The starting design is a nanobody that sits against helices of a bacterial plasmid-related protein, using all three CDR loops.

Target sequence: MAQAKPNYSKPIFEQSFTINSLQAQRVVDRVFRRTVSALYGIDVILRIIGDENEIDEVEDIISQLIEDCAKAVDNEQARLDKLMESNGIDEVPDYTDPITFNAKISSPQVGQFVGLVRKLDALMISMDTLWLSSVLSNKQRVDGNYAWQQRIIKLARRIIDIEIRARKSAQAKGKEAEVEQAVPSTDDDITEEETDNPTN

Starting nanobody: DVQLVESGGGVVQPGGSLRLSCVASGYLSDFLLIGWYRQAPGKEREKVAHILILGGTYYADSAKGRFTISRDESKNTVYLQMNSLRPEDTAAYYCRAFSLNDFPAYWGQGTLVTVSS

A model of the two together, with the target as the first chain:
């Protein structure tokens, strides 16, 4: 018989940061909360239905998924940094409607995803800068902004799908009530096919 | 039900090459990870390489530069190309997968690789 786990004091880091670009703001508005909930839900559900080795391995896999995306963003950022340098560009634009966003970092994977959103914002700022400096055409900027926004949204959708499938696994094992008590399900999933088309 | 079938093991001389295959039942897009593990006699099973659902790869230090993991979606197959083989690569090699449709992990039955003169 499983024993009820005691409640423990849990470390949480609260971080507040500014998001300037439209694309990073869309990620925050549309998928961030659900993705963070999914990362927490995956951890809780796997501890209910899995063993410690499987839990650690799935957490490592999720961490690598986020890090691979972050590395892809970093590589593109490095490319744009060189392009800005070669064109003598050393200033970035101001933004008219930045947001301040509070994130509660409750796990390393949440911290990774927060960092990824910040990297996306920096990348979008660099693309906007290159466009305002006439190095990129408007089509190049818009296509690039959309492609990178969608890459982050695709990652977020995958993480959410993992949590949904973990819940289905828990249901199949007769653990649905325990999971629902610990991590109540939500209906705020977002379909990303309805994002603005950047070619307008 | 997930089935993983390995092939391609055998006996090779030091410096030789082998390509291991892991054929998965179903679609490769149903797996969060497919990878290769190995176990030498008297040792614990260790990861060699894996490939993630979004294409990212990972190699153990002992495999970097010599081994390449890849996938062929049309054949539902993951490959491990092993080059510059050494006697310490002698082990049973196992395909392992994490299915998105059913947790937990799945293992193949293994294929033996022997590197000796």
């Amino acid at each position: 018989m499983a024993q009820a786990k005691p409640n423990y004091s849990k470390p949480i880091f609260e971080q507040s940061f500014t998001i300037n670009s439209l694309q990073a703001q869309r990620v925050v508005d549309r998928v961030f909360r659900r993705t963070v909930s999914a990362l927490y839900g995956i951890d809780v559900i796997l501890r209910i239905i899995g063993d410690e080795n499987e839990i650690d391995e799935v957490e490592d896999i999720i961490s690598q998924l986020i890090e691979d995306c972050a590395k892809a963003v970093d590589n593109e950022q490095a490319r744009l940094d060189k392009l800005m340098e070669s064109n003598g560009i050393d200033e970035v634009p101001d933004y008219t409607d930045p947001i301040t966003f509070n994130a509660k970092i409750s796990s390393p994977q949440v911290g990774q995803f927060v960092g990824l959103v910040r990297k996306l914002d920096a990348l979008m700022i660099s693309m906007d800068t290159l466009w305002l400096s006439s190095v990129l055409s408007n089509k190049q900027r818009v296509d690039g902004n959309y492609a990178w926004q969608q890459r982050i949204i695709k990652l977020a959708r995958r993480i959410i799908d993992i949590e949904i499938r973990a819940r289905k696994s828990a249901q199949a094992k007769g653990k649905e009530a325990e999971v629902e008590q610990a991590v109540p399900s939500t209906d705020d999933d977002i379909t990303e096919e309805e994002t603005d088309n950047p070619t307008n | 039900d997930v089935q993983l079938v390995e092939s391609g093991g055998g006996v090779v001389q030091p410096g030789g090459s082998l390509r291991l295959s892991c054929v998965a039942s179903g679609y490769l897009s149903d797996f969060l990870l497919i990878g290769w593990y190995r176990q030498a006699p008297g040792k614990e099973r260790e990861k060699v390489a894996h490939i993630l659902i979004l294409g990212g790869t990972y190699y153990a230090d002992s495999a970097k530069g010599r081994f390449t993991i890849s996938r062929d979606e049309s054949k539902n197959t993951v490959y491990l190309q092993m080059n510059s083989l050494r006697p310490e690569d002698t082990a049973a090699y196992y395909c392992r997968a994490f299915s998105l449709n059913d947790f937990p992990a799945y293992w193949g039955q293994g294929t033996l690789v022997t590197v000796s003169s």

Numbering runs sequentially along each chain, without an antibody numbering scheme. All structures and binding outcomes here are computed predictions, not measurements.

In CDR1, L32 and L33 lie against target I61, with L32 also reaching I162. In CDR2, L52, I53 and L54 cover target Q64, L65 and R158, while H50 and the T57 backbone hydrogen-bond to Q64. In CDR3, R96 forms a salt bridge with target E57, F98 rests on E57, V58 and I61, L100 on I162 and R165, and F103 on L46. Swap positions always refer to the nanobody.

## Candidate 1: position 100

If we swap L to D at position 100, binding is predicted to suffer badly. The leucine lies against target I162 and R165, and the variant has no reliable pose. Aspartate could in principle pair with R165, but probably covers the greasy I162 poorly.

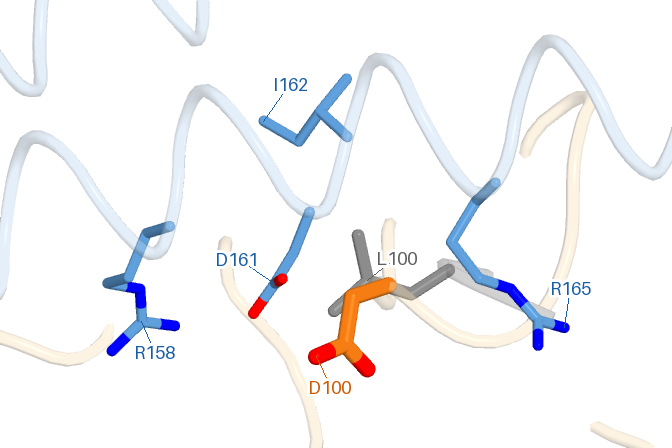
L to D at position 100 near target I162 and R165, with the old side chain gray, the new one orange and target residues blue. Only one of the repeated predictions is pictured each time, with dashes for its possible hydrogen bonds; a bond that most other predictions lack is treated as absent in the text.

## Candidate 2: positions 53 and 54

Modelling I to L at position 53 with L to V at position 54 suggests much poorer binding. The original pair touches target R158 and L65 respectively, and the variant cannot be placed with confidence. Both swaps stay hydrophobic, so shape and reach may matter here.

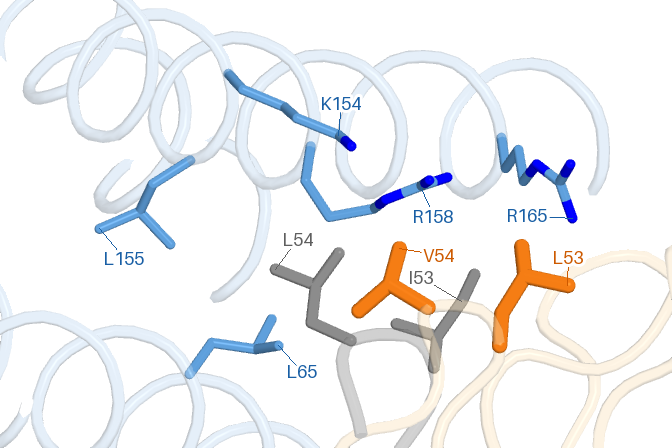
I to L at position 53 and L to V at position 54, near target L65 and R158.

## Candidate 3: positions 52 and 96

With L to I at position 52 and R to T at position 96, the predicted complex is far weaker, and its pose is uncertain. Isoleucine branches earlier than the leucine lying on target Q64 and L65, and threonine cannot reproduce the salt bridge to E57. Either could be responsible.

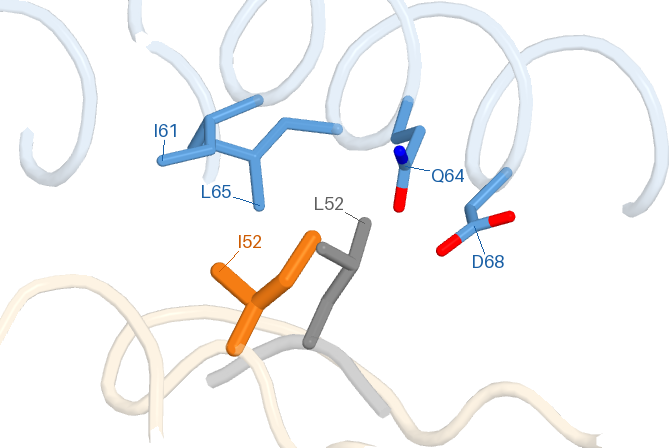
L to I at position 52, near target Q64 and L65.

## Candidate 4: positions 54 and 100

Swap L to R at position 54 and L to F at position 100, and expected binding drops sharply. No convincing pose emerges. Arginine brings charge to the leucine's spot on target L65, near the positive R158, while phenylalanine may be too bulky against I162 and R165.

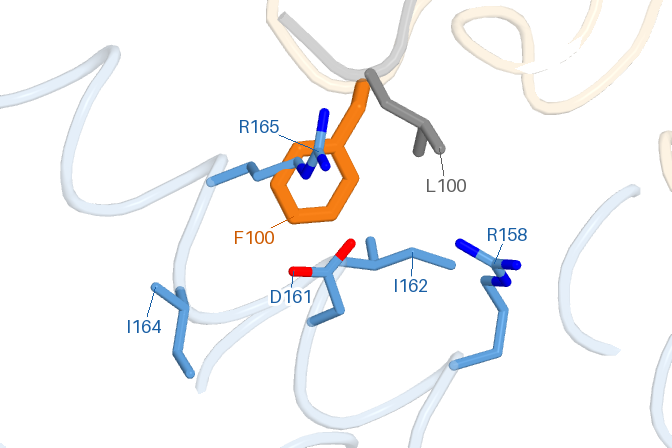
L to F at position 100, overlaid on the earlier pose near target I162 and R165.

## Candidate 5: positions 33 and 103

Modelling L to R at position 33 with F to I at position 103 suggests roughly unchanged binding. R33 keeps the contact with target I61 and adds a salt bridge to E57. I103 touches E54 instead of L46, and nanobody T57 loses its hydrogen bond to Q64. Gains and losses may cancel, and the starting sequence remains the working design.

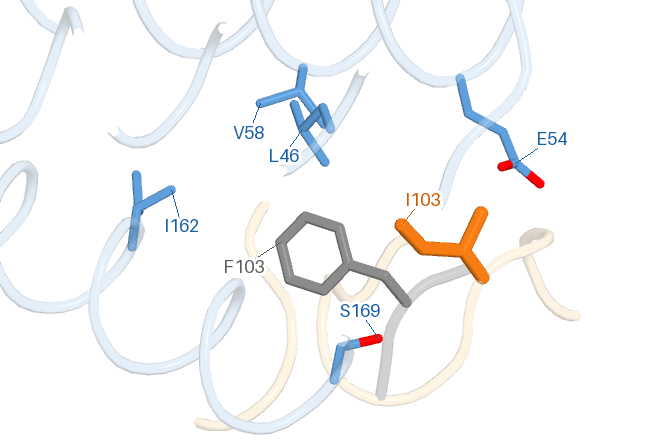
F to I at position 103, near target L46 and E54.

## Candidate 6: positions 53 and 56

The variant with I to L at position 53 and G to R at position 56 is predicted to bind far less tightly, with no dependable pose. I53 normally meets target R158, while G56 only grazes Q64 and D68. Arginine looks a sensible partner for D68, but the loop may need glycine's flexibility, or the isoleucine's shape.

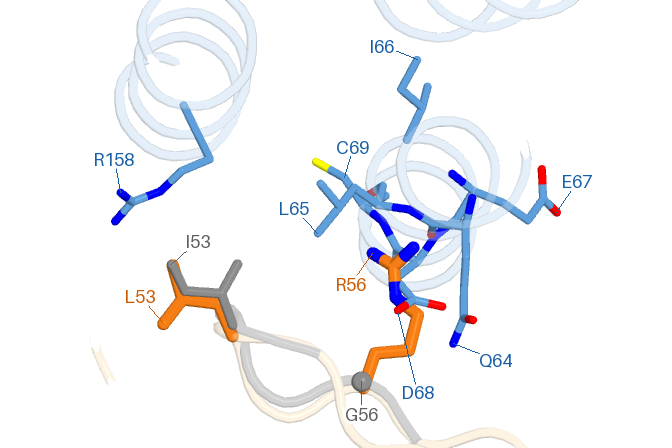
I to L at position 53 and G to R at position 56, overlaid on the earlier pose near target Q64, D68 and R158.

## Candidate 7: position 98

If we swap F to R at position 98, predicted binding improves. The phenylalanine lies on target E57, V58 and I61. Arginine keeps I61 and forms salt bridges with E54 and E57, which plausibly suits this acidic edge of a hydrophobic patch. Nanobody I53 gains contact with L65, though T57 loses its bond to Q64. This becomes the working design.

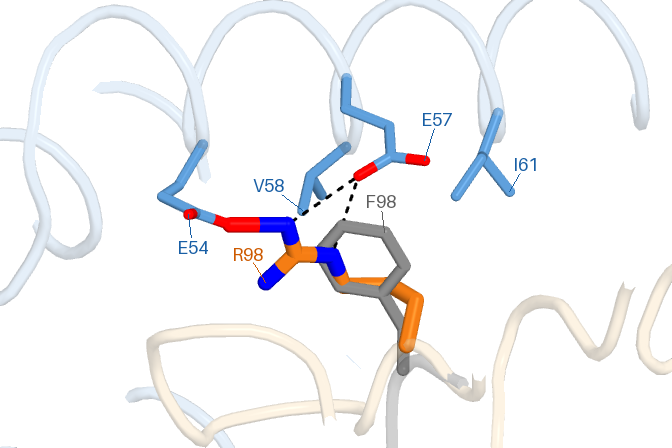
F to R at position 98, among target E54, E57, V58 and I61.

## Candidate 8: positions 33 and 104

Modelling L to A at position 33 with P to K at position 104 suggests much better binding. Alanine still touches target I61. The proline only brushes E54, and its replacement sits near the like-charged K173, which hardly explains a gain. However, nanobody R98 now reaches V58, and F103 reaches R165 and S169. A smaller side chain or a freer backbone may let CDR3 settle closer. Both swaps carry forward.

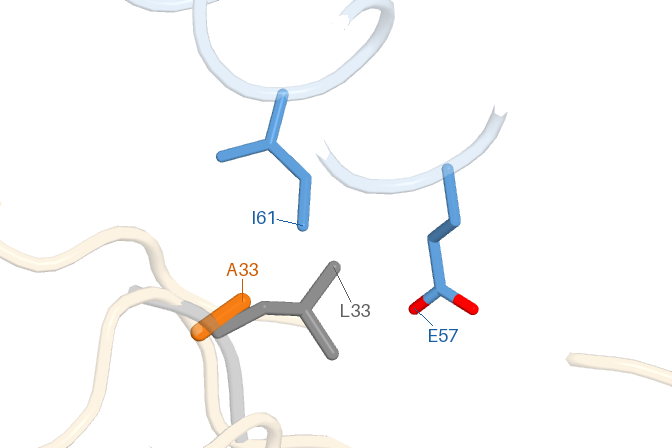
L to A at position 33, beside target E57 and I61.

## Candidate 9: positions 56 and 103

With G to E at position 56 and F to W at position 103, the computed complex is much weaker than the working design's. Glutamate presses against target D68, which glycine only skims, so repulsion is likely. Tryptophan keeps L46, V58, I162 and A166 but gives up R165 and S169. Nanobody R98 also loses its salt bridge to E54.

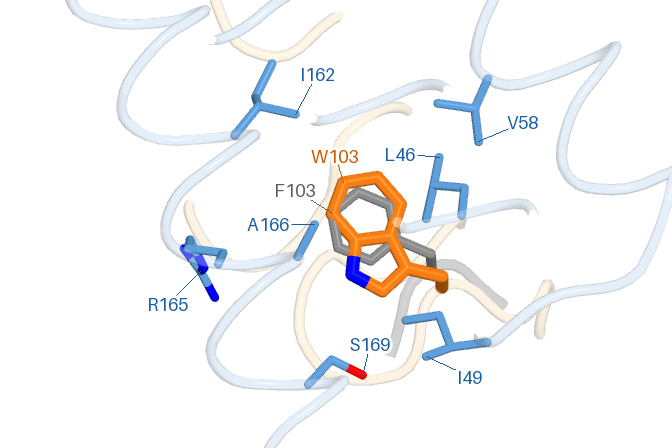
F to W at position 103, among target L46, V58, I162, R165, A166 and S169.

## Candidate 10: positions 54 and 96

Swap L to W at position 54 and R to Y at position 96, and binding probably weakens. Tryptophan keeps target L65 and R158 but trades K154 and L155 for I162. Tyrosine replaces the E57 salt bridge with a hydrogen bond and packing. Nanobody T57 regains its bond to Q64, but I53 leaves L65 and R158, and D30 loses a salt bridge to R165, hinting that the loops shift.

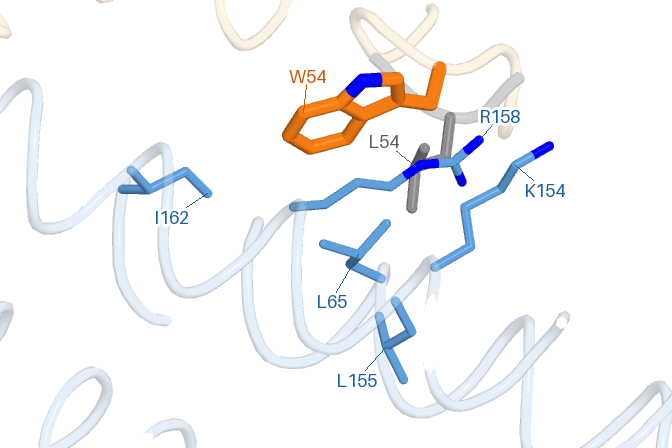
L to W at position 54, near target L65, K154, L155, R158 and I162.

## Candidate 11: positions 32 and 101

Modelling L to R at position 32 with N to Q at position 101 suggests far poorer binding, without a trustworthy pose. L32 sits among target V58, I61 and I162, where burying a charge should be costly. The longer glutamine may also miss asparagine's hydrogen bond to R165.

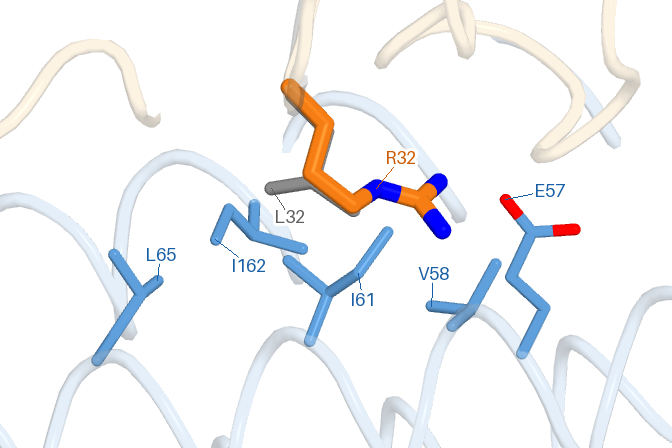
L to R at position 32, overlaid on the earlier pose near target V58, I61 and I162.

## Candidate 12: positions 53 and 98

The variant with I to Y at position 53 and R to G at position 98 is expected to bind much less tightly. Tyrosine finds no stable contact where isoleucine meets target L65 and R158. Glycine gives up arginine's packing and salt bridges, just grazing E54. Nanobody K47 and R96 pick up salt bridges to E57 and E54 respectively, but L52 and L54 lose contacts, so new charge pairs apparently cannot make up the difference.

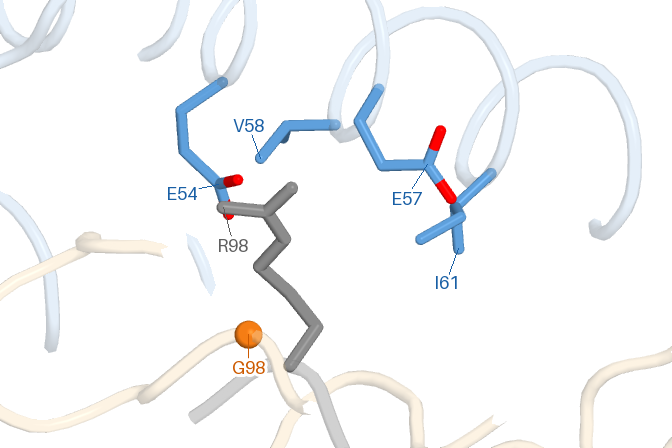
R to G at position 98, near target E54, E57, V58 and I61.

## Candidate 13: positions 52 and 54

If we swap L to Y at position 52 and L to V at position 54, predicted binding falls steeply. Tyrosine keeps target I61 and Q64 but leaves L65, and the shorter valine no longer reaches K154 or L155. Nanobody H50 also loses its bond to Q64. The leucines seem to fit this surface better.

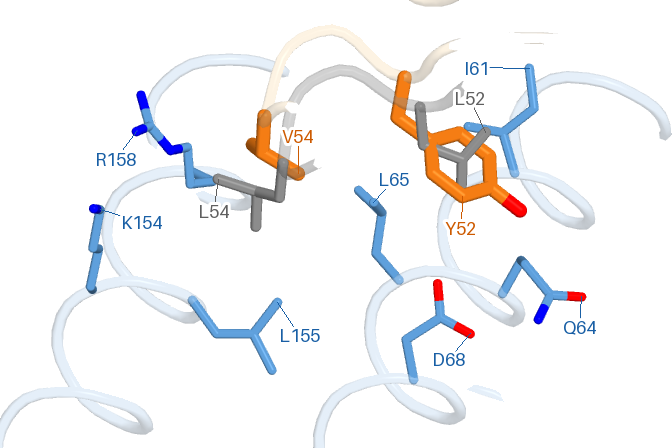
L to Y at position 52 and L to V at position 54, near target Q64, L65, K154 and L155.

## Candidate 14: positions 98 and 104

Modelling R to L at position 98 with K to P at position 104 suggests much poorer binding. Leucine touches target E57 and V58, but loses I61 and the salt bridges. Proline removes the like-charge pairing with K173, yet CDR3 appears to shift: N101 loses its bond to R165, and F103 leaves I162 while gaining I49 and K173. A new hydrogen bond from nanobody Y37 to E57 evidently does not compensate.

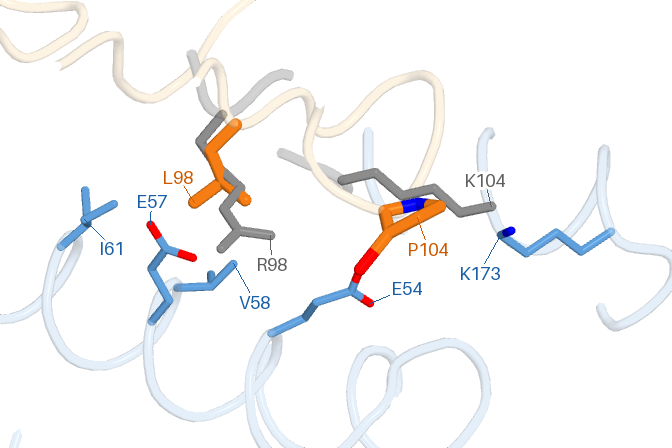
R to L at position 98 and K to P at position 104, near target E54, E57, V58 and K173.

## Candidate 15: positions 58 and 98

With Y to H at position 58 and R to F at position 98, the complex is predicted to be tighter. The tyrosine has no lasting contact, whereas histidine lies against target Q64 and hydrogen-bonds to D68. Phenylalanine gives up arginine's salt bridges and I61 but still covers E54, E57 and V58, and nanobody K104 now pairs with E54. That may make arginine dispensable, though neither swap is tested alone here. Both carry forward.

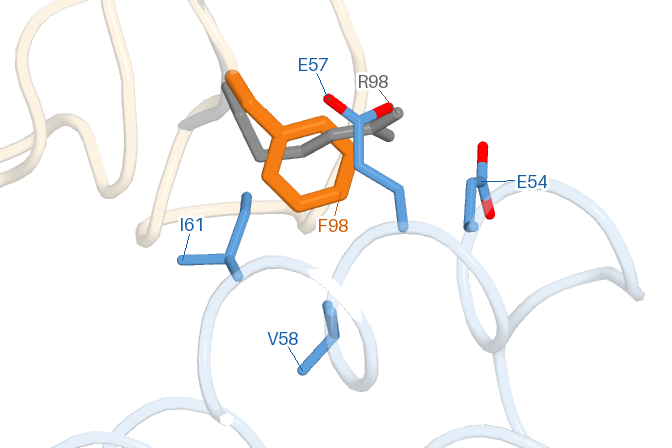
R to F at position 98, among target E54, E57, V58 and I61.

## What this target wants

Candidate 15 is the best overall, with a confidently modelled interface and far better predicted binding than the start. Its net swaps are L to A at position 33, Y to H at position 58 and P to K at position 104.

Final nanobody: DVQLVESGGGVVQPGGSLRLSCVASGYLSDFLAIGWYRQAPGKEREKVAHILILGGTHYADSAKGRFTISRDESKNTVYLQMNSLRPEDTAAYYCRAFSLNDFKAYWGQGTLVTVSS

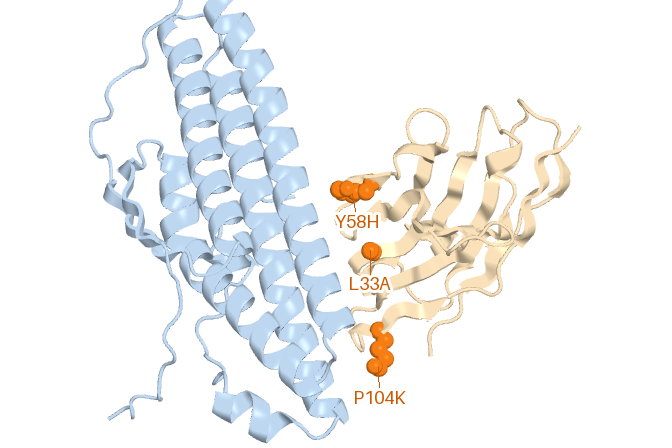
The whole final complex, with the target pale blue, the nanobody pale orange and side chains that differ from the start as orange spheres.

The predictions favor a closely fitted hydrophobic center: nanobody L32, L100 and F103 around target I162, and L52, I53 and L54 over target L65. Position 33 can be small. Position 98 seems to need a large side chain, with arginine or phenylalanine preferred depending on the other swaps present.

Around that center, they favor polar partners: nanobody R96 and K104 for target E57 and E54, H50 and H58 for Q64 and D68, and D30 and N101 for R165.

Most swaps come in pairs, so individual blame is tentative. Still, the predictions argue against charge at positions 32, 54 and 100, replacing G56 with a charged residue, shrinking position 98, and reshaping the CDR2 hydrophobic residues, even conservatively.